The target was a YrhB domain-containing protein from Streptomyces.

Target sequence: MIPESRARKIAEEFLAASRKAGEPELAIDWERGRVKSGVLVAPYNSVRFLQTRAPRDQLLDCWPILVDMSTGRARFGLLEERDFWR

Starting minibinder sequence: MKRISDVLSDREKEMIIEMLDIRIEYIETNGGDDPPGREDLEYLKEYKKRLERLIKEDAEYKELLNMLLRIAAELGLKFSRNFKEILEKLKSQ

Folding the sequences together gives this model.
């Protein structure tokens, strides 16, 4: 198992690498990050939303980054996995 | 005359409803006594019912697109990559 600090770095690198042109600036919401069943669950949203917490600033289609702590592999969660990562 | 199911997968239909649920749940959990947030909540719940009805009845896809555009304009919906693909799919029919 990799340590949580390394898993957090992996999640940040994954989000940065996945960013697409035209998207607002994104960041991981570490206040809501957690480890569950050997997976780091790293929710993310716009920097604007993380600063304001206003409902209308929230991006409504950001499924969290999941880092498998046994392999270090990162991916976006799927909607159907919601029971796990909500 | 394409129907919603001719254009969108079951997963894409679920994503449409989930986006409203995300904001509804956020306001219910974090909105407190904020009147503008509470006003949006009432509209969100009504639009959710209308979207669910359109999907259940497998309405013409343009009815869904028009309602989504109206909701986005009235309630300031914000998205990144996942929902934009759904909108572009609907617009390109």
């Amino acid at each position: 198992m990799i340590p949580e600090s390394r898993a957090r770095k992996i999640a940040e690198e994954f989000l940065a690498a996945s960013r697409k042109a035209g998207e607002p600036e994104l960041a991981i919401d570490w206040e809501r990050g957690r480890v569950k069943s050997g997976v780091l669950v790293a929710p993310y949203n716009s920097v604007r939303f993380l600063q304001t917490r206003a409902p209308r600033d929230q991006l409504l289609d950001c499924w969290p980054i999941l880092v498998d702590m046994s392999t270090g592999r990162a991916r976006f969660g799927l909607l159907e996995e919601r029971d796990f990562w909500r | 005359m394409k129907r919603i199911s001719d254009v969108l997968s079951d997963r894409e239909k679920e994503m449409i409803i989930e986006m409203l649920d995300i904001r509804i749940e956020y306001i219910e959990t974090n909105g407190g006594d904020d009147p503008p947030g509470r006003e949006d909540l009432e509209y969100l719940k009504e639009y959710k019912k209308r979207l669910e009805r359109l999907i259940k009845e497998d309405a013409e896809y343009k009815e869904l697109l028009n309602m989504l555009l109206r909701i986005a304009a009235e309630l300031g919906l914000k998205f990144s990559r996942n929902f934009k693909e759904i909108l572009e799919k609907l617009k390109s029919q």

Nothing was measured in the laboratory: all structures and outcomes below were computational predictions.

The variant carrying R11->M and R23->E seemed, by prediction, to bind far less strongly than the starting design, which served as the template. In the binder's first helix, R11 had formed a salt bridge with target E80, while R23 had hydrogen-bonded to the backbone of target P55 and lain against P55, R56 and L60. The variant could not be placed reliably on the target. Losing either arginine may have been responsible.

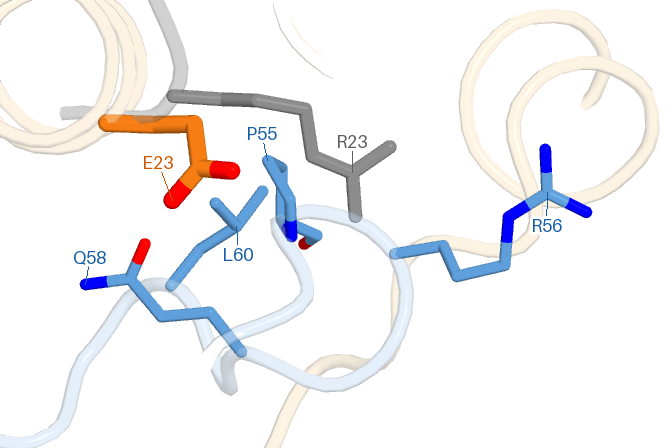
Binder R23->E near target P55, R56 and L60, with the old side chain in gray, the new one in orange and target residues in blue. Each close-up shows one of several predicted models, with close polar atoms joined by dashes; the description keeps to bonds found in a majority of the models.

Due to E18->K and N82->R, the predicted interaction was reinforced, and this variant became the template. In helix 4, binder R82 kept the asparagine's hydrogen bonds to target D61 and added a hydrogen bond to target Y44 and packing against W63. Binder R81 also gained contacts with target E23 and D61. These gains may have outweighed losses in helix 1, where K18 still met target L79 but lacked the glutamate's contact with W63 and its salt bridges to target R82 and R86.

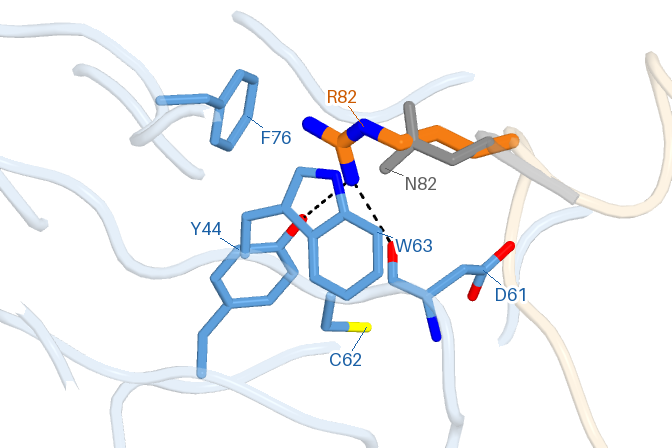
Binder N82->R beside target Y44, D61 and W63.

Under M15->W and Y26->I, both in helix 1, modelled binding was far worse. The tryptophan reached target L79 as well as W63. However, binder Y26 had rested against target F49, R53, P55 and Q58 and hydrogen-bonded to the R53 backbone, whereas the shorter isoleucine only grazed Q58. Emptying this site was a plausible cause, although the bond from binder R82 to target Y44 also disappeared.

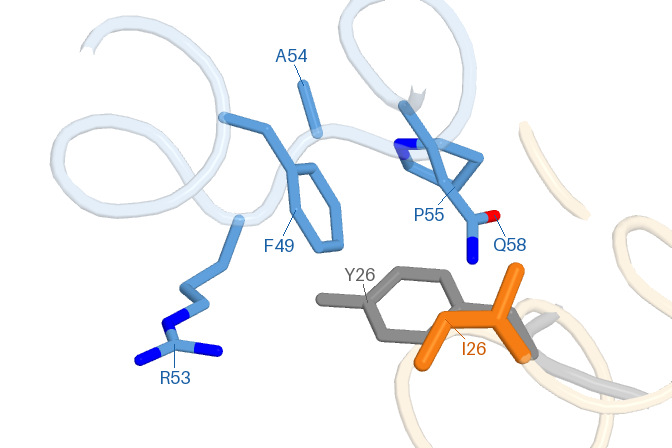
Binder Y26->I among target F49, R53, P55 and Q58.

The pairing of E25->R and E74->Q was computed to be strongly unfavorable. In helix 1, binder E25 had formed salt bridges with target R82 and R86, and arginine put a positive charge beside both, probably turning attraction into repulsion. In helix 3, Q74 lost the backbone hydrogen bond that the glutamate had made to target R56.

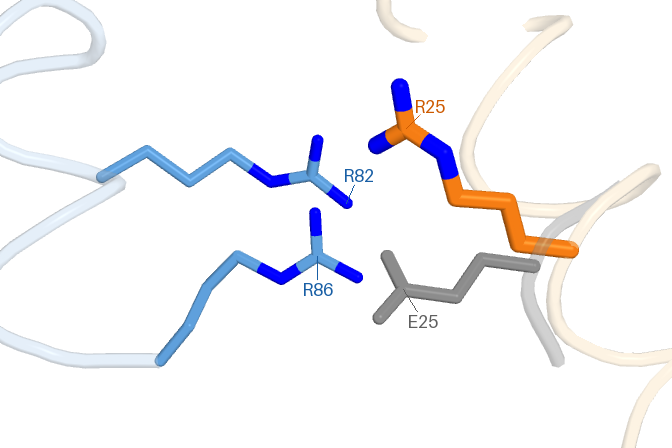
Binder E25->R next to target R82 and R86.

For E25->K, E74->G and R82->K, the prediction was, in short, much weaker binding. No dependable model of the complex emerged, so the new contacts were unknown. The mutations removed the acid facing target R82 and R86, put a flexible glycine in helix 3, and replaced the binder arginine that had hydrogen-bonded to target Y44. Any of these could have contributed.

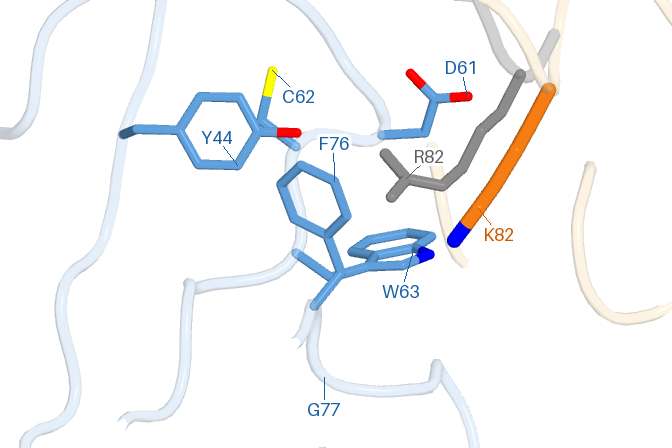
Binder R82->K with target Y44, D61 and W63.

Per the model, binding after E25->L and R82->Y moved sharply downward relative to the template. Binder L25 only brushed target R82 and formed neither salt bridge, suggesting that losing the acid could be costly even without repulsion. Binder Y82 still lay against target D61 and W63, but it lost the hydrogen bonds to Y44 and to the D61 backbone, which offered a second explanation.

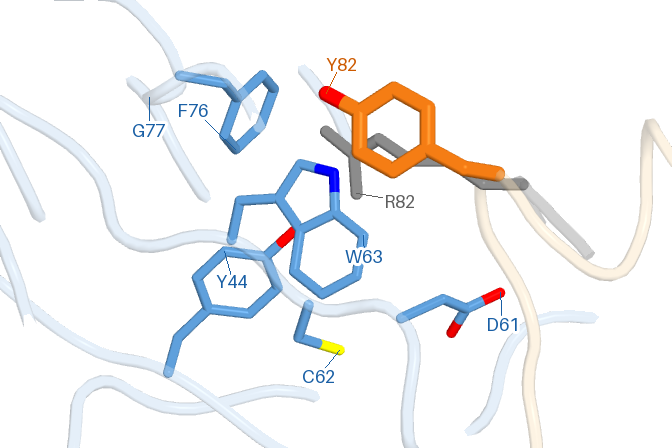
Binder R82->Y alongside target Y44, D61 and W63.

The I22->L and L75->K variant appeared in the model to bind far less strongly than the template. In helix 1, binder I22 had contacted target L60 and W63, whereas the differently branched leucine met W63 and target R82. In helix 3, K75 lost a backbone hydrogen bond to target R56 and brought a like charge near it, and neighboring binder E74 lost its own bond to R56. Both poorer fit and repulsion were plausible.

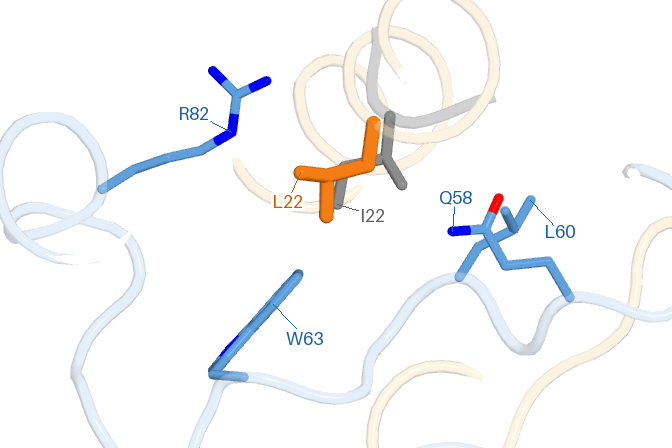
Binder I22->L near target L60, W63 and R82.

Owing to E14->D, M19->V and T29->E, the computed interaction was strengthened, and all three helix 1 mutations entered the template. Binder T29 had made no lasting contact, but E29 formed a salt bridge with target R86, adding a second acid at this basic patch. Binder V19 kept the methionine's contact with target L60, while the shorter D14 largely withdrew from target L79. The salt bridge was the most visible gain, though its effect was not isolated.

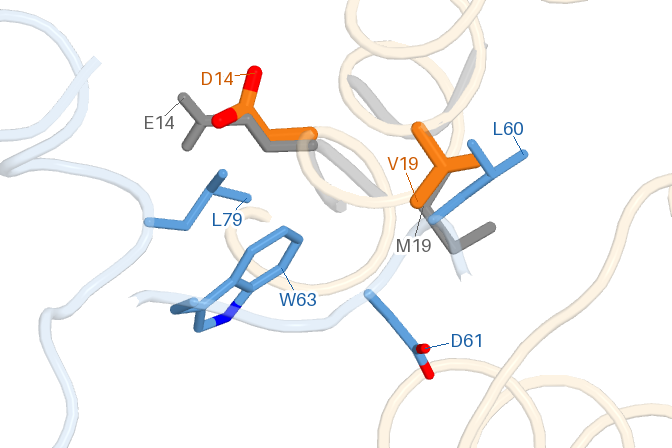
Binder M19->V and E14->D with target L60, W63 and L79.

With E25->K, E29->D and F79->I, predicted binding was far worse, and the binder's position on the target was uncertain. In the template, binder E25 had paired with target R82 and R86, and binder E29 with R86. F79, in the binder loop after helix 3, had lain against target L60 and D61. Charge reversal, a shorter acid and loss of the aromatic ring may each have mattered.

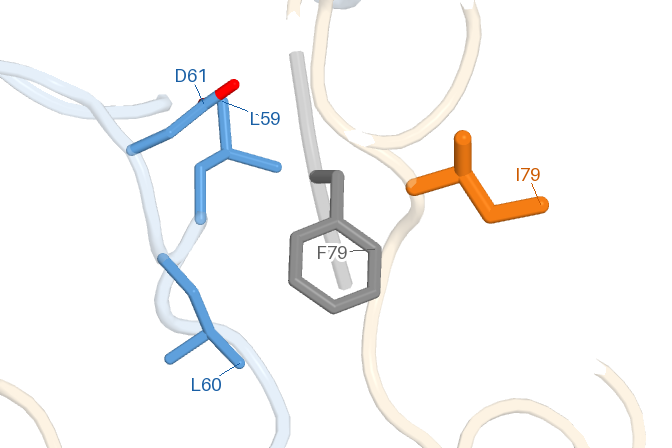
Binder F79->I beside target L59, L60 and D61.

Together, M15->Q, E25->K and E29->I were predicted to be highly unfavorable. Binder Q15 preserved the methionine's contacts with target W63 and L79, although it set a polar amide against these hydrophobic residues. Neither K25 nor I29 of the binder engaged the target consistently. The loss of their salt bridges to target R82 and R86 probably contributed to the decline.

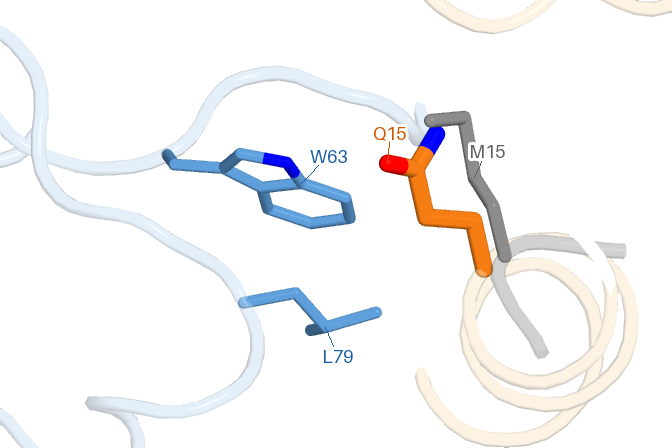
Binder M15->Q next to target W63 and L79.

In brief, D14->E, F79->H and R81->E were expected to weaken binding greatly. In the binder loop, R81 had formed a salt bridge with target E23, touched K20 and hydrogen-bonded to the S18 backbone. Glutamate there might have repelled E23, and histidine offered target L60 a more polar partner than binder F79 had. The mutation at position 14 restored an earlier residue. No reliable bound arrangement was obtained to check these inferences.

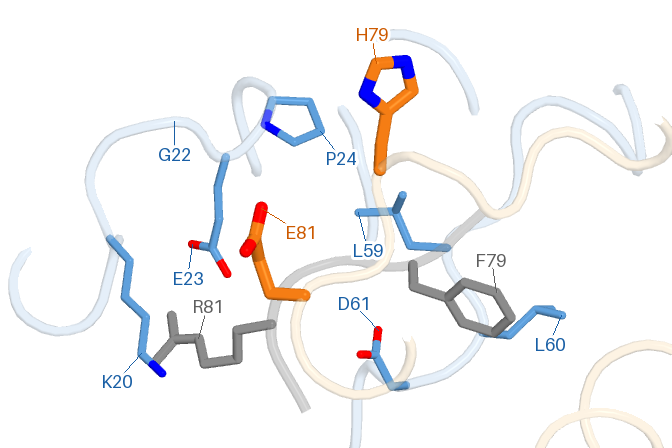
Binder R81->E and F79->H near target K20, E23, L60 and D61.

According to the model, I22->V, S80->F and R82->L shifted binding steeply downward. The smaller V22 of the binder lost contact with target L60. Binder F80 spread over target E23, L26, L59 and C62 but gave up the serine's side-chain hydrogen bond to D61, and binder L82 could not make the arginine's side-chain bonds to target Y44 and D61. The extra packing apparently did not compensate for these losses.

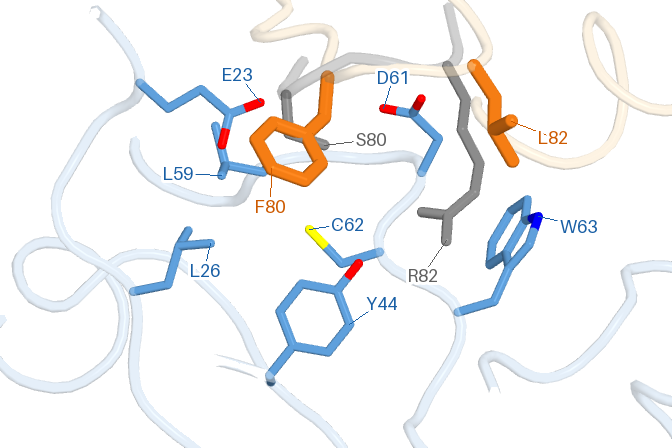
Binder S80->F and R82->L among target E23, L26, Y44, D61 and W63.

The variant with V19->T, I22->T and Y26->L seemed, as modelled, to bind much more weakly than the template. Both threonines touched target L60, placing hydroxyl groups at a hydrophobic surface, and binder T22 no longer reached target W63. Binder L26 contacted target F49, P55 and Q58 but lacked the hydrogen bond to R53. Binder E29 also switched from target R86 to R32. Added polarity and loss of the tyrosine were both likely liabilities.

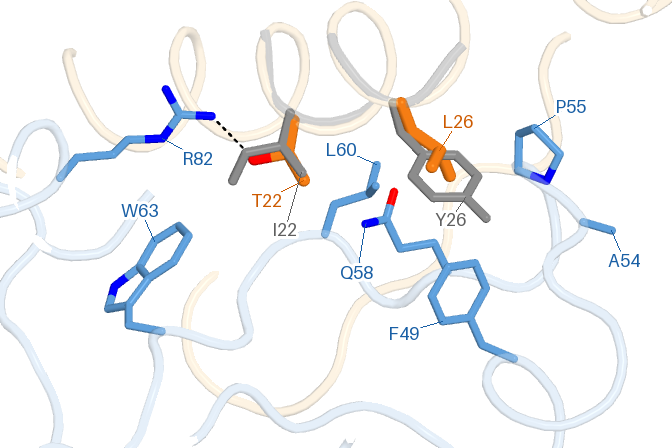
Binder Y26->L and I22->T with target F49, P55, L60 and W63.

As a result of L75->I, G76->D and R81->L, the predicted interaction was severely undermined. Binder L81 still touched target E23 but lost the salt bridge, along with the contacts to target S18, K20 and D61. Binder positions 74 and 75 both lost backbone hydrogen bonds to target R56, which loop residue D76, like the glycine before it, scarcely reached. The missing polar contacts offered a reasonable explanation.

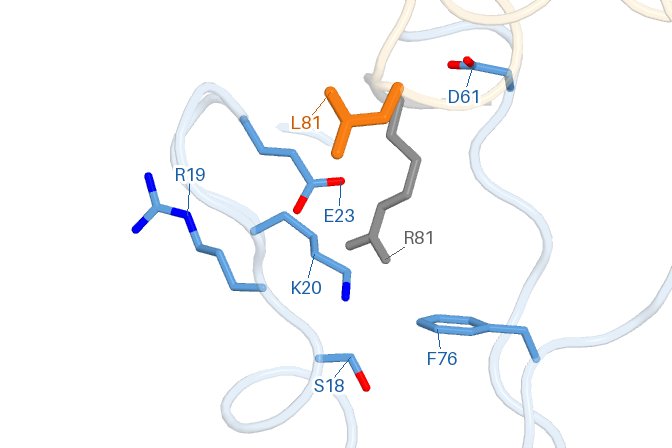
Binder R81->L beside target S18, K20, E23 and D61.

Under R3->K and R82->P, computed binding was worse. Position 3, near the binder's N terminus, had no persistent target contact with either residue. Binder P82 still lay against target D61 but lost the hydrogen bonds to D61 and Y44 and the contact with W63. Proline has neither a backbone NH nor a side-chain donor, which made it the likelier cause.

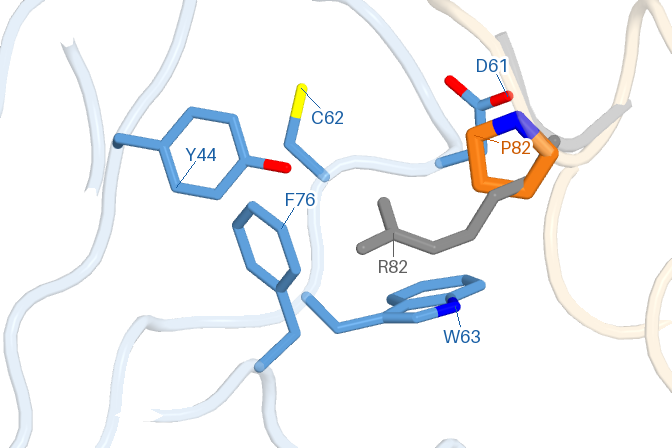
Binder R82->P near target Y44, D61 and W63.

The combination of E29->W, S80->M and F83->W was modelled as unfavorable. Binder W29 forfeited the salt bridge to target R86. Binder M80 contacted target E23, P24, L26, L59 and C62 but lacked the serine's side-chain bond to D61. In helix 4, W83 kept its backbone bond to target D61 but not the phenylalanine's packing. Binder R81 and R82 also lost hydrogen bonds, so polar losses may again have exceeded the gains in packing.

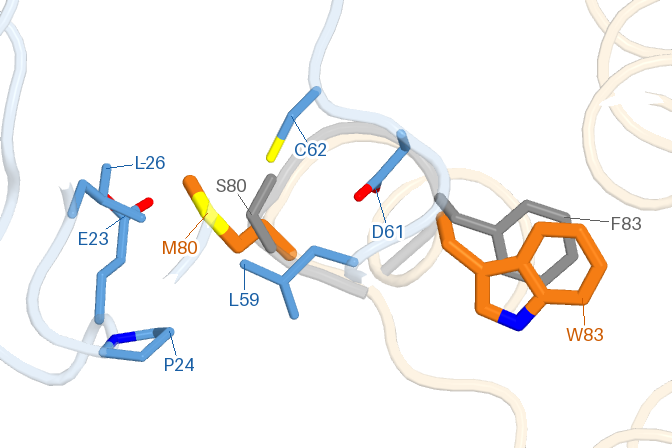
Binder S80->M and F83->W with target E23, L26, L59 and D61.

For K18->V, L75->F and S80->H, the prediction came down to better binding, and all three were kept. Binder H80 gave up the serine's side-chain bond to target D61 but hydrogen-bonded to target E23 and Y44 while resting against L26. Its polar ring may therefore have suited this site better than phenylalanine or methionine. Binder V18 contacted target L79 and R82 and removed a positive charge near that arginine, which may also have helped. The gain came although binder F75 lacked the backbone bond to target R56 and binder E29 lost its salt bridge to target R86.

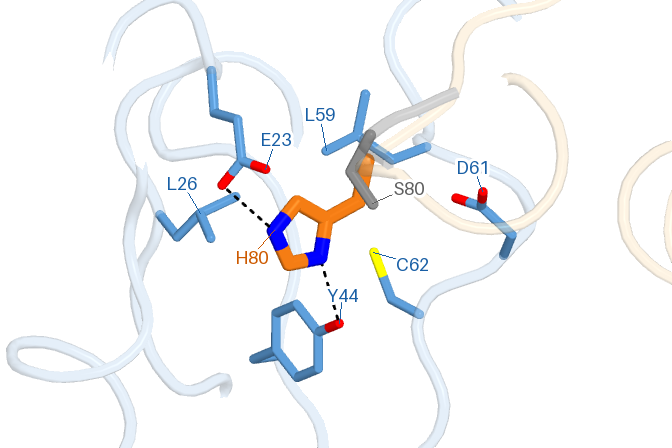
Binder S80->H among target E23, L26, Y44 and D61.

This variant was the best overall and was predicted to bind far better than the starting design. It differed from the start by E14->D, E18->V, M19->V, T29->E, L75->F, S80->H and N82->R.

Final sequence: MKRISDVLSDREKDMIIVVLDIRIEYIEENGGDDPPGREDLEYLKEYKKRLERLIKEDAEYKELLNMLLRIAAEFGLKFHRRFKEILEKLKSQ

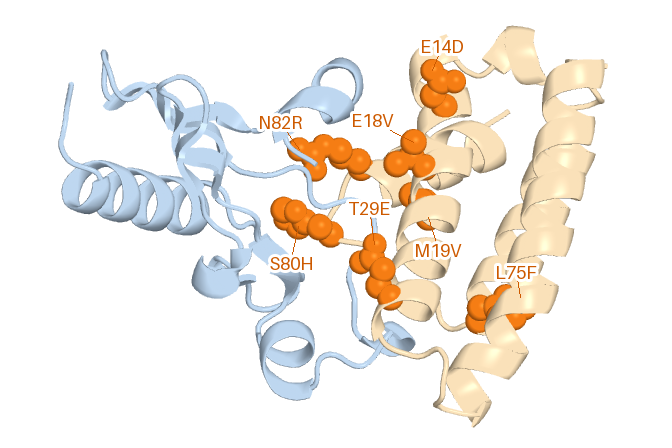
The final complex, with the target in pale blue, the binder in pale orange and side chains that differ from the start as orange spheres.

The predictions favored a binder that held this target through two segments, although mutations always came in groups and individual preferences remained inferences. In helix 1, they favored hydrophobic residues at positions 15, 18, 19 and 22 against target L60, W63 and L79, with isoleucine at 22 spanning both L60 and W63. They also favored tyrosine at 26, which combined packing against target F49 and P55 with a hydrogen bond to R53, and glutamate at 25 facing target R82 and R86. Binder R11 and R23 remained engaged with target E80 and P55, respectively, and D40 of helix 2 paired with target R56.

In the second segment, binder residues 77 to 83, the predictions favored a backbone hydrogen-bonded to target L60 and D61. Its preferred side chains were phenylalanine at 79 against target L60, histidine at 80 bonding to target E23 and Y44, arginine at 81 for E23, and arginine at 82 for target D61 and W63. They disfavored variants that replaced binder E25, I22 or Y26, added positive charge beside the target's arginines, or traded the hydrogen-bonding side chains at binder positions 80 to 82 for purely hydrophobic ones.